# Shaping a nanobody against a periplasmic heavy metal sensor

A phenylalanine on a largely helical surface offers its ring to neighbouring hydrophobic side chains of a nanobody. It belongs to the target, a periplasmic heavy metal sensor from unclassified Nitrospirota, whose sequence here may represent one domain of the protein.

Target sequence: MKRWAISMLVLGTLGTPGPTSAEKPCDDYPESKRKRCETVWKRINADAASEMAQFGRTQLKRRQEGTISQEQHLRENMAFIKHSAEKRLELLSEQMGKK

Starting nanobody: QVQLVESGGGMVQPGGSLRLSCAASGFTFSLFSMAWVRRAPGKGPEWVSTITYVLGETYYADSVKGRFTISRDNAKNTLYLQMNSLKPEDTALYYCARARGSSGLKDVGGYDYWGQGTQVTVSS

The two are predicted to dock like this:
């Protein structure tokens, strides 16, 4: 008795308000520099992921200790995400400008 | 390009105080954690103190806790180190350094740009 096929839900993703170059910044570089750009970008993102994880642990500890509210926790996390995106693009530009 | 210029070093007697400054340019200062690192005669570089960019949290090497205070002024693109109760063992070339990320903040390998340093000499 009854089992109906569940259609795959296609959830529309809301675009983040970040700049388009933050998603694929190496597309803005000439083909001759793209391989180097991708290598640098991968390393920058790996470092940023580690930084985000460490920040998250700090914020959880502060919530558990009662030193920040839920509202402050959210506000500071959103600021970190924005600043991390800006920092990563700045780092890519710097490293691609090195001779 | 990225420049870090330290100042405020000098000669002081034991127990004295100094305030170091680091003028930063060529990057968005407020987006980076910053540190002081020192190199004593005959020794390798030693991490002294770090201040984080988002929360302004401060960290100190055990040898300087309670005596040194790191601070920053993002409006002036300047990092500071207030050094009190100075000891002969604090004699070193002090460098301002910019953190690459969040890992290795107590390790000199975590920093990608350095200044030329300012000399601090503590002697009787």
């Amino acid at each position: 008795m009854k089992r109906w096929a569940i259609s795959m839900l296609v959830l529309g993703t809301l675009g983040t308000p970040g700049p388009t170059s933050a998603e694929k910044p190496c597309d803005d570089y000439p083909e001759s520099k793209r391989k180097r750009c991708e290598t640098v970008w991968k390393r920058i993102n790996a470092d940023a992921a580690s930084e985000m994880a460490q920040f998250g642990r700090t914020q959880l500890k502060r919530r558990q200790e009662g030193t920040i509210s839920q509202e402050q926790h959210l506000r500071e996390n959103m600021a970190f995400i924005k600043h991390s995106a800006e920092k990563r693009l700045e780092l890519l530009s710097e490293q691609m400008g090195k001779k | 390009q990225v420049q870090l210029v330290e100042s405020g070093g000098g000669m002081v007697q034991p127990g004295g105080s100094l305030r170091l400054s680091c003028a930063a340019s060529g990057f968005t200062f407020s987006l980076f954690s910053m540190a002081w690192v020192r190199r004593a005669p005959g020794k390798g570089p030693e991490w002294v103190s770090t201040i984080t960019y988002v929360l302004g949290e401060t960290y100190y090497a055990d040898s300087v806790k309670g005596r040194f205070t790191i601070s920053r002024d993002n409006a002036k693109n300047t990092l500071y180190l207030q050094m009190n109760s100075l000891k002969p063992e604090d004699t070193a070339l002090y460098y301002c350094a910019r953190a690459r990320g969040s890992s290795g903040l107590k390790d000199v390998g975590g920093y990608d740009y350095w200044g030329q340093g300012t000399q601090v000499t503590v002697s009787s």

All structures and binding effects described here are computed predictions, and none is an experimental finding. Residues are numbered sequentially along each chain, without an antibody numbering scheme. Each design makes one substitution in the incumbent, the best design so far, and is compared with it. Only an improvement is carried forward.

## CDR1 and its neighbours along the target helix

The first design is Y53H, in the binder's CDR2 loop, where the tyrosine lightly touches target E51, F80, H83, S84 and K87. Predicted binding is essentially unchanged. Histidine grazes the same residues except S84, which suggests that either ring can serve in this loose arrangement.

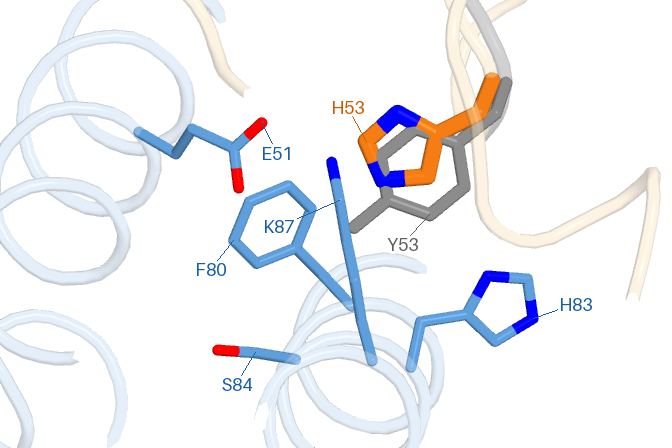
Y53H near target E51, F80, H83, S84 and K87, with the old side chain in gray, the new one in orange and target residues in blue. The close-ups each come from a single predicted structure, whose polar contacts are dashed; some don't hold up in repeat predictions, and the text doesn't count them.

In CDR1, F27Q replaces a phenylalanine that brushes target E90 and E94. The substitution is predicted to leave binding about where it was. Glutamine stays just within reach of E90, so the ring's marginal contacts seem to matter little.

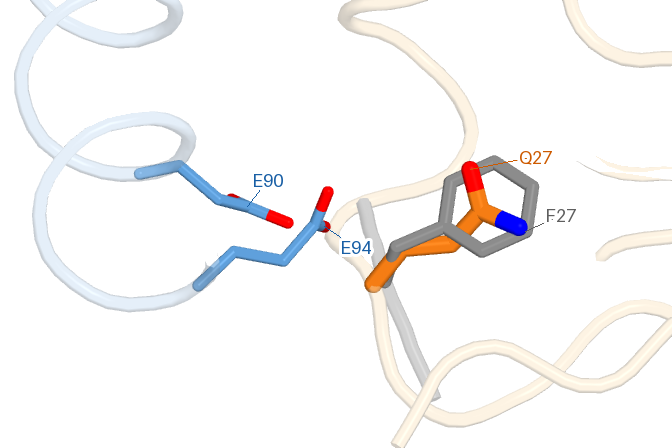
F27Q beside target E90 and E94.

F27D puts aspartate in place of the same phenylalanine, at the fringe of those glutamates. This is predicted to weaken binding sharply, and the variant cannot be placed reliably on the target. Since neutral glutamine is tolerated, losing the ring is an unlikely explanation. Repulsion between the new carboxylate and the acidic patch is more plausible.

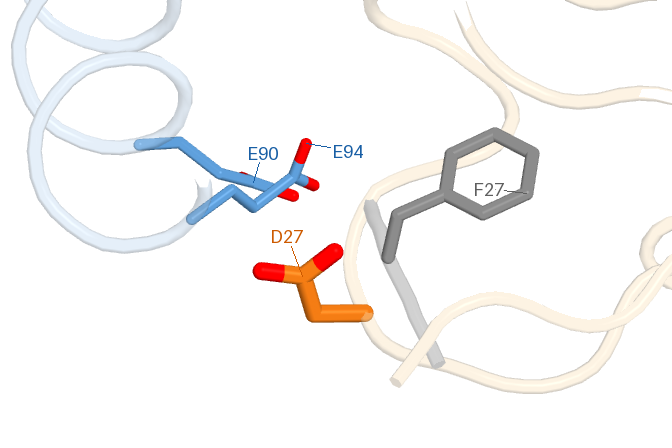
F27D laid onto the earlier design's pose, with target E90 and E94.

Next door, T28V alters a threonine that hydrogen-bonds to target E90 through both backbone and side chain. Weaker binding is predicted. Valine rests against E90 without either bond. It has nearly the shape of threonine but a methyl in place of the hydroxyl, which points to the hydroxyl as the useful feature.

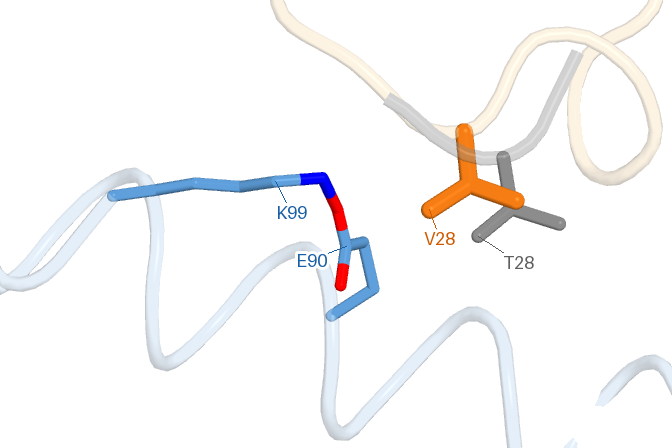
T28V with target E90 and K99.

The binder's F32 lies against target K87 and L91, and F32R exchanges it for arginine. The design is predicted to weaken binding greatly, and it yields no dependable bound structure. A phenyl ring suits a leucine and the hydrocarbon stem of a lysine, whereas arginine probably spoils that fit and brings positive charge close to K87.

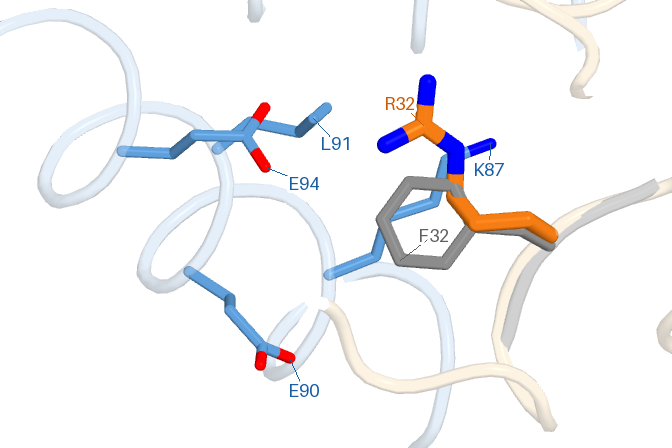
F32R among target K87, E90, L91 and E94.

## Where CDR2 and CDR3 meet the helices

E57D shortens a CDR2 glutamate that only skims target T58 and R62. It is predicted to strengthen binding, and this design becomes the incumbent. The aspartate forms a salt bridge with R62, while the binder's V54 gains packing against target A79 and H83. With one methylene fewer, the side chain may hold its charge in a better position and let the loop settle.

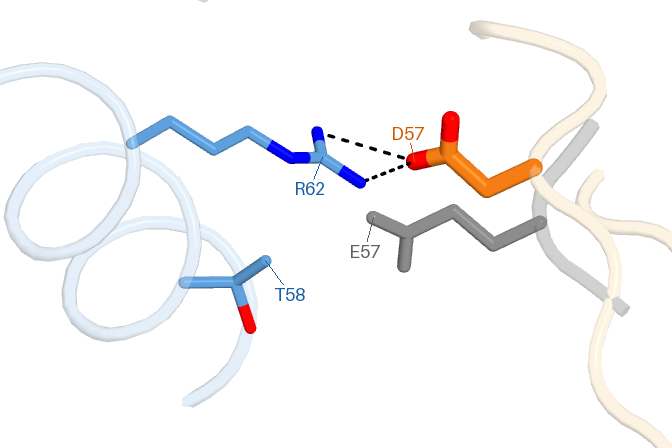
E57D next to target T58 and R62.

D57N swaps that aspartate, now paired with target R62, for its neutral amide. Predicted binding falls steeply. Asparagine makes no lasting contact with the target. Because the two side chains are almost the same size, the comparison suggests that the negative charge is what holds this position to R62.

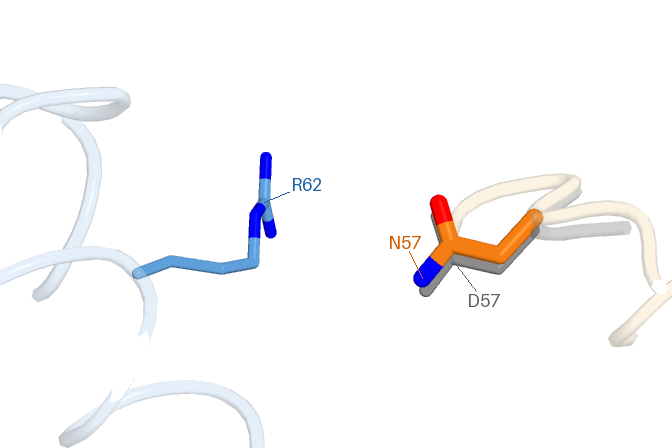
D57N with target R62.

In CDR3, G101R adds a long cationic side chain to a glycine that lightly contacts target E51 and K87. The result is much weaker predicted binding. Arginine merely grazes target D47, E51 and K87, while the binder loses the D57 salt bridge and the packing of V54 on target A79 and H83. The added bulk may shift the nanobody enough to disturb another loop.

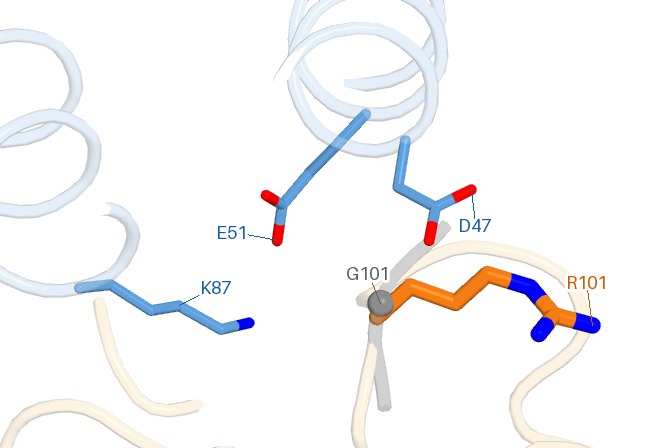
G101R near target D47, E51 and K87.

V54L enlarges the CDR2 valine that nestles against target A79, F80 and H83. This substitution is predicted to weaken binding. Leucine keeps those partners and also reaches target F55, but the binder's Y53 no longer packs against target K87. The larger side chain seems to gain its contact at a neighbour's expense.

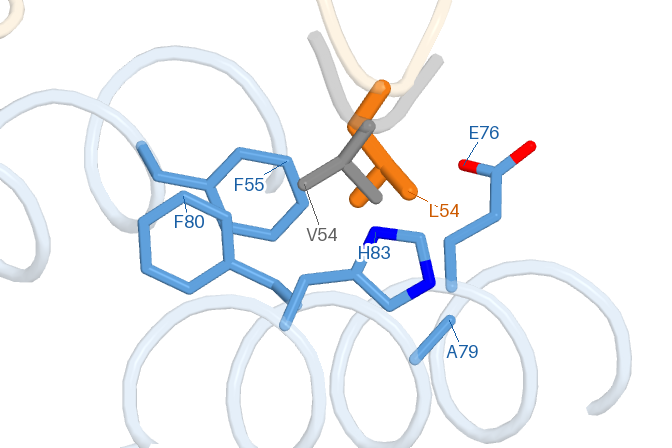
V54L with target F55, E76, A79, F80 and H83.

## The base of CDR3

The binder's Y113 hydrogen-bonds to target K98, and Y113M replaces it with methionine. Binding is expected to stay about the same. Methionine finds no stable partner on the target, so the bond appears dispensable, perhaps because water can satisfy the lysine equally well.

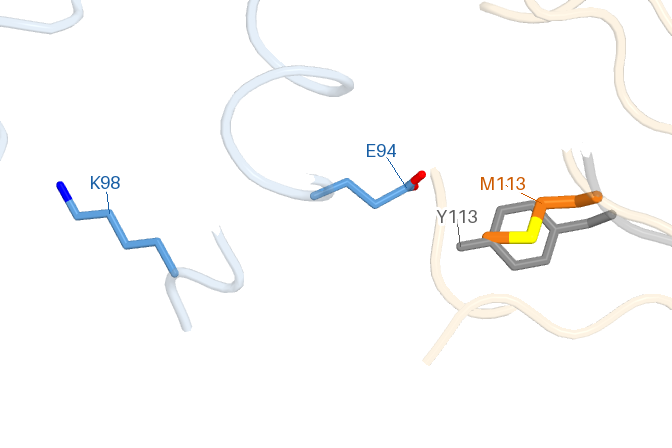
Y113M beside target E94 and K98.

A99G removes the methyl group of a CDR3 alanine that has no persistent contact with the target. The change is predicted to strengthen binding, and it joins E57D in the incumbent. Glycine has no steady contact either, but the rest of the loop engages differently. Binder G101 gains a backbone-to-backbone hydrogen bond with target A48, binder S102 moves its packing from target E51 to D47, and the backbone of binder S103 bonds to target S50. Glycine probably permits a loop shape that alanine disfavors.

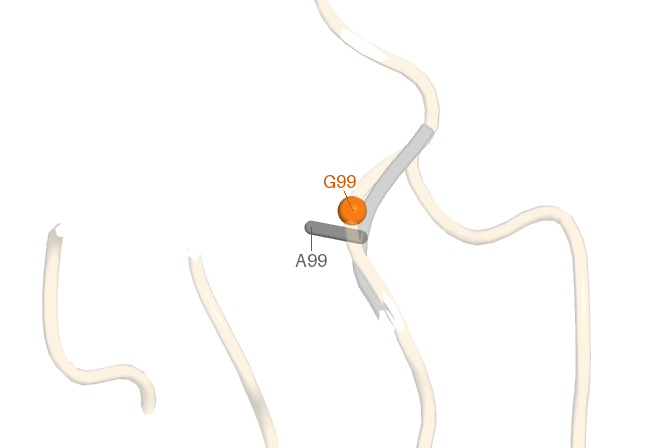
A99G, with no target residue close enough to be drawn.

## Polar and hydrophobic patches across the loops

Back in CDR1, T28A trims the threonine that hydrogen-bonds to target E90. A large loss of binding is predicted, and the binder's placement becomes uncertain. Both alanine and valine lack the hydroxyl, but alanine also lacks the branched shape that may let valine retain some packing.

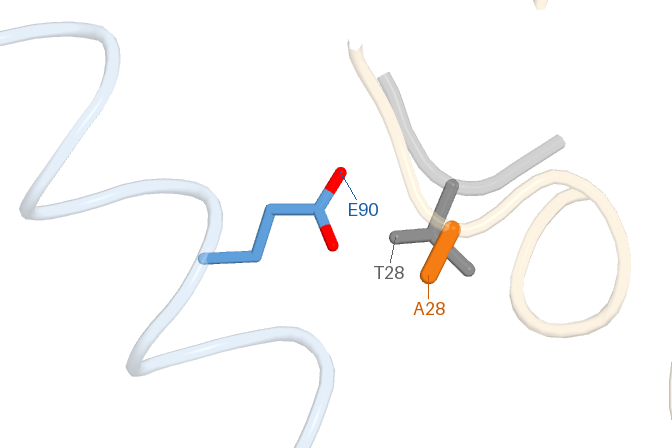
T28A with target E90.

L105G strips the side chain from a CDR3 leucine that makes no sustained contact with the target. It is predicted to weaken binding. Glycine is likewise unengaged, and although the backbone of binder R100 gains a bond to target K87, the binder's L31, G101 and S102 lose their respective contacts with target H83, A48 and D47. The leucine may support the loop's shape, so the value of a glycine depends on where it sits.

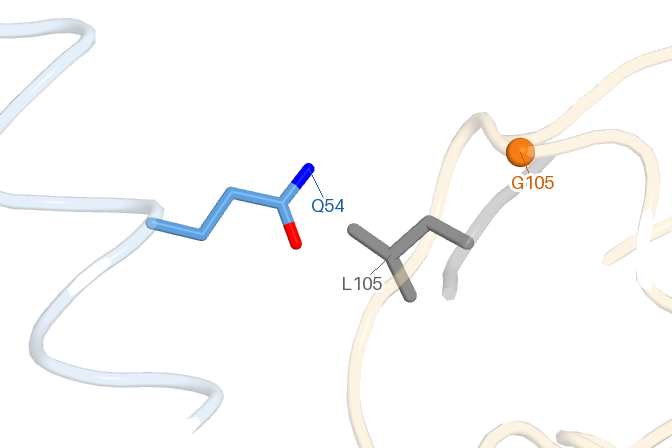
L105G with target Q54.

In CDR2, L55H changes the leucine that sits against target F55 and E76. Modelled binding is far weaker. Histidine packs against target F55, T58 and Q59 and hydrogen-bonds to Q59 and R62, and further contacts appear elsewhere. However, binder Y53 loses its packing on target F80 and H83, as does binder V54 on target A79. The new interactions apparently cannot repay the disruption of this patch.

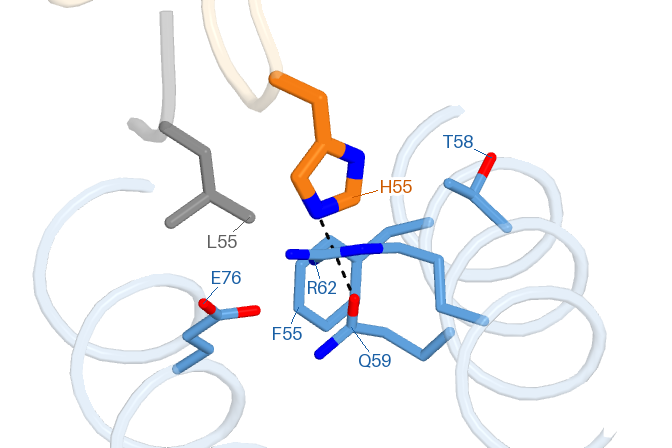
L55H among target F55, T58, Q59, R62 and E76.

S102I puts isoleucine in place of the CDR3 serine resting on target D47. The substitution is predicted to weaken binding severely. Isoleucine lies against target E51, Q54 and F55, with a backbone bond to E51. Meanwhile the binder's G101 and S103 backbone bonds, gained with A99G, disappear, along with the packing of its Y53 on target F80. The bulkier side chain probably draws the loop out of its favorable arrangement.

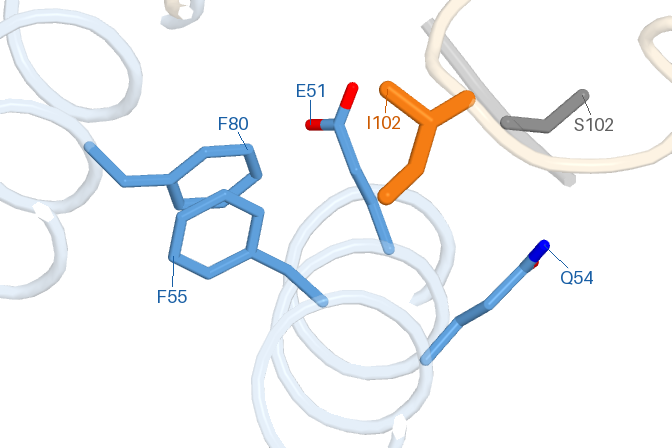
S102I with the old binder laid onto the new pose, showing target E51, Q54, F55 and F80.

## Around the target's charged side chains

Y113F removes just the hydroxyl from the binder tyrosine that bonds to target K98. No appreciable change in binding is predicted. Phenylalanine only brushes target E94, which supports the inference from methionine that the bond to K98 contributes little.

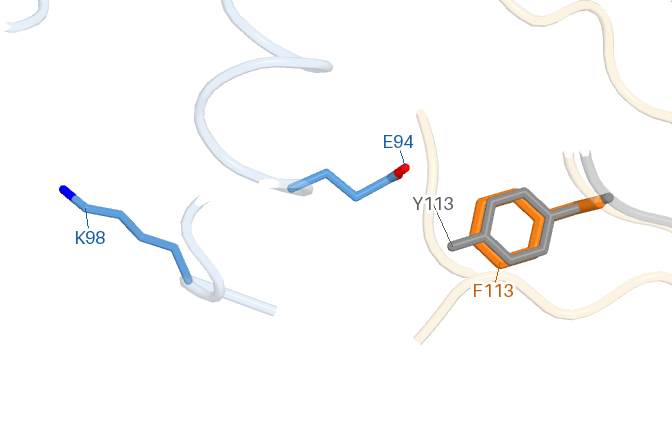
Y113F near target E94 and K98.

At the start of CDR3, R98Q neutralizes an arginine that forms a salt bridge with target E94. This is predicted to weaken binding markedly. Glutamine has no steady hold on the target. The binder's R100 pairs with E94 instead, but its G101 and S103 lose their hydrogen bonds to target A48 and S50. Recruiting the substitute arginine may pull the loop out of position.

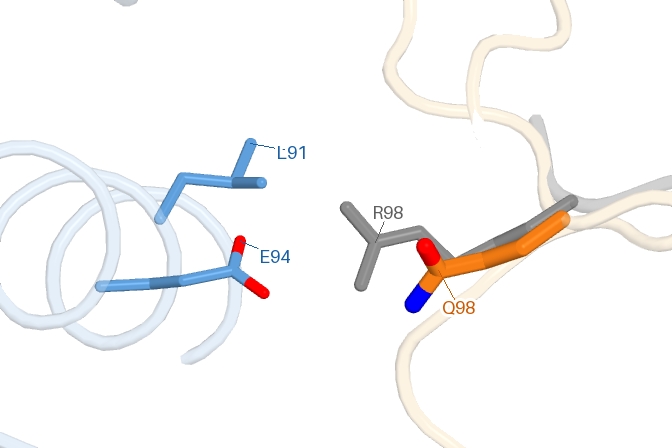
R98Q with target L91 and E94.

D57R reverses the charge of the binder aspartate that pairs with target R62. Much weaker binding is predicted, with no trustworthy arrangement of the complex. Arginine facing arginine would turn attraction into repulsion, an explanation consistent with the preference for aspartate over asparagine.

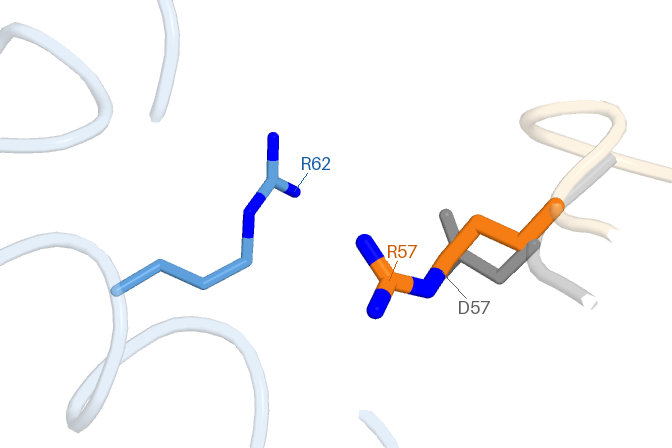
D57R beside target R62.

L55K introduces lysine where the binder's leucine contacts target F55 and E76. The design is predicted to weaken binding by a wide margin. Although E76 offers an opposite charge, the lysine ends up near the positive target R62. Binder V54 loses its packing on target A79 and H83, and binder Y113 loses its bond to target K98. Together with the histidine result, this suggests that the position needs a nonpolar side chain.

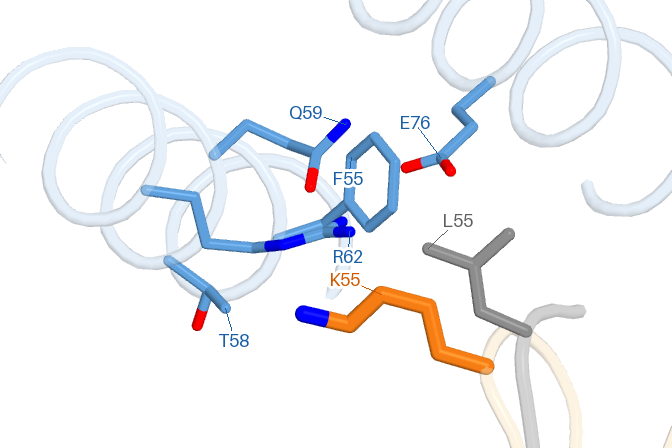
L55K among target F55, T58, Q59, R62 and E76.

## The whole interface

The best design overall is E57D/A99G, which is predicted to bind far more strongly than the starting nanobody and has a confidently modelled interface.

Final sequence: QVQLVESGGGMVQPGGSLRLSCAASGFTFSLFSMAWVRRAPGKGPEWVSTITYVLGDTYYADSVKGRFTISRDNAKNTLYLQMNSLKPEDTALYYCARGRGSSGLKDVGGYDYWGQGTQVTVSS

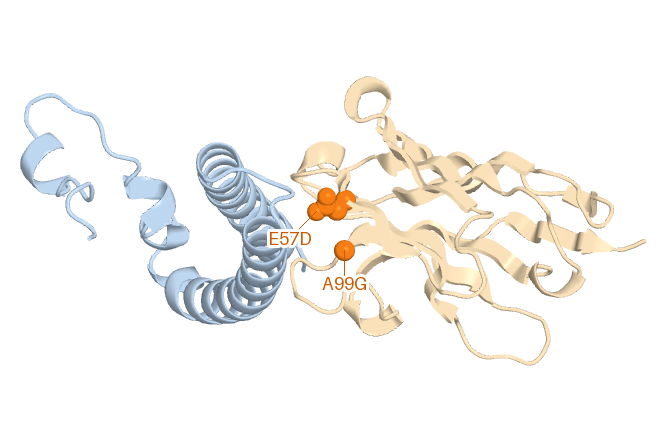
The final complex, with the target in pale blue, the binder in pale orange and the side chains that differ from the start as orange spheres.

The predictions favor a binder that combines close hydrophobic packing with well-placed charges. On the binder, position 57 calls for a short acidic side chain facing target R62, position 98 for arginine facing target E94, and position 28 for threonine bonding to target E90. The preferred packing comes from an aromatic F32 against target K87 and L91, a compact V54 against target A79, F80 and H83, and a nonpolar L55 against target F55. The binder's L31 and Y53 also line the interface, although L31 is untested and histidine is tolerated at 53 in the starting design.

In CDR3, the predictions favor glycine at 99 and 101, a small serine at 102 and leucine retained at 105, which together seem to let the loop bond to target A48 and S50. Binder position 113 accepts methionine or phenylalanine, and position 27 accepts glutamine. The changes to avoid are an acid at 27, positive charge at 32, 55 or 57, and extra bulk that gains local contacts while displacing those of neighbouring residues.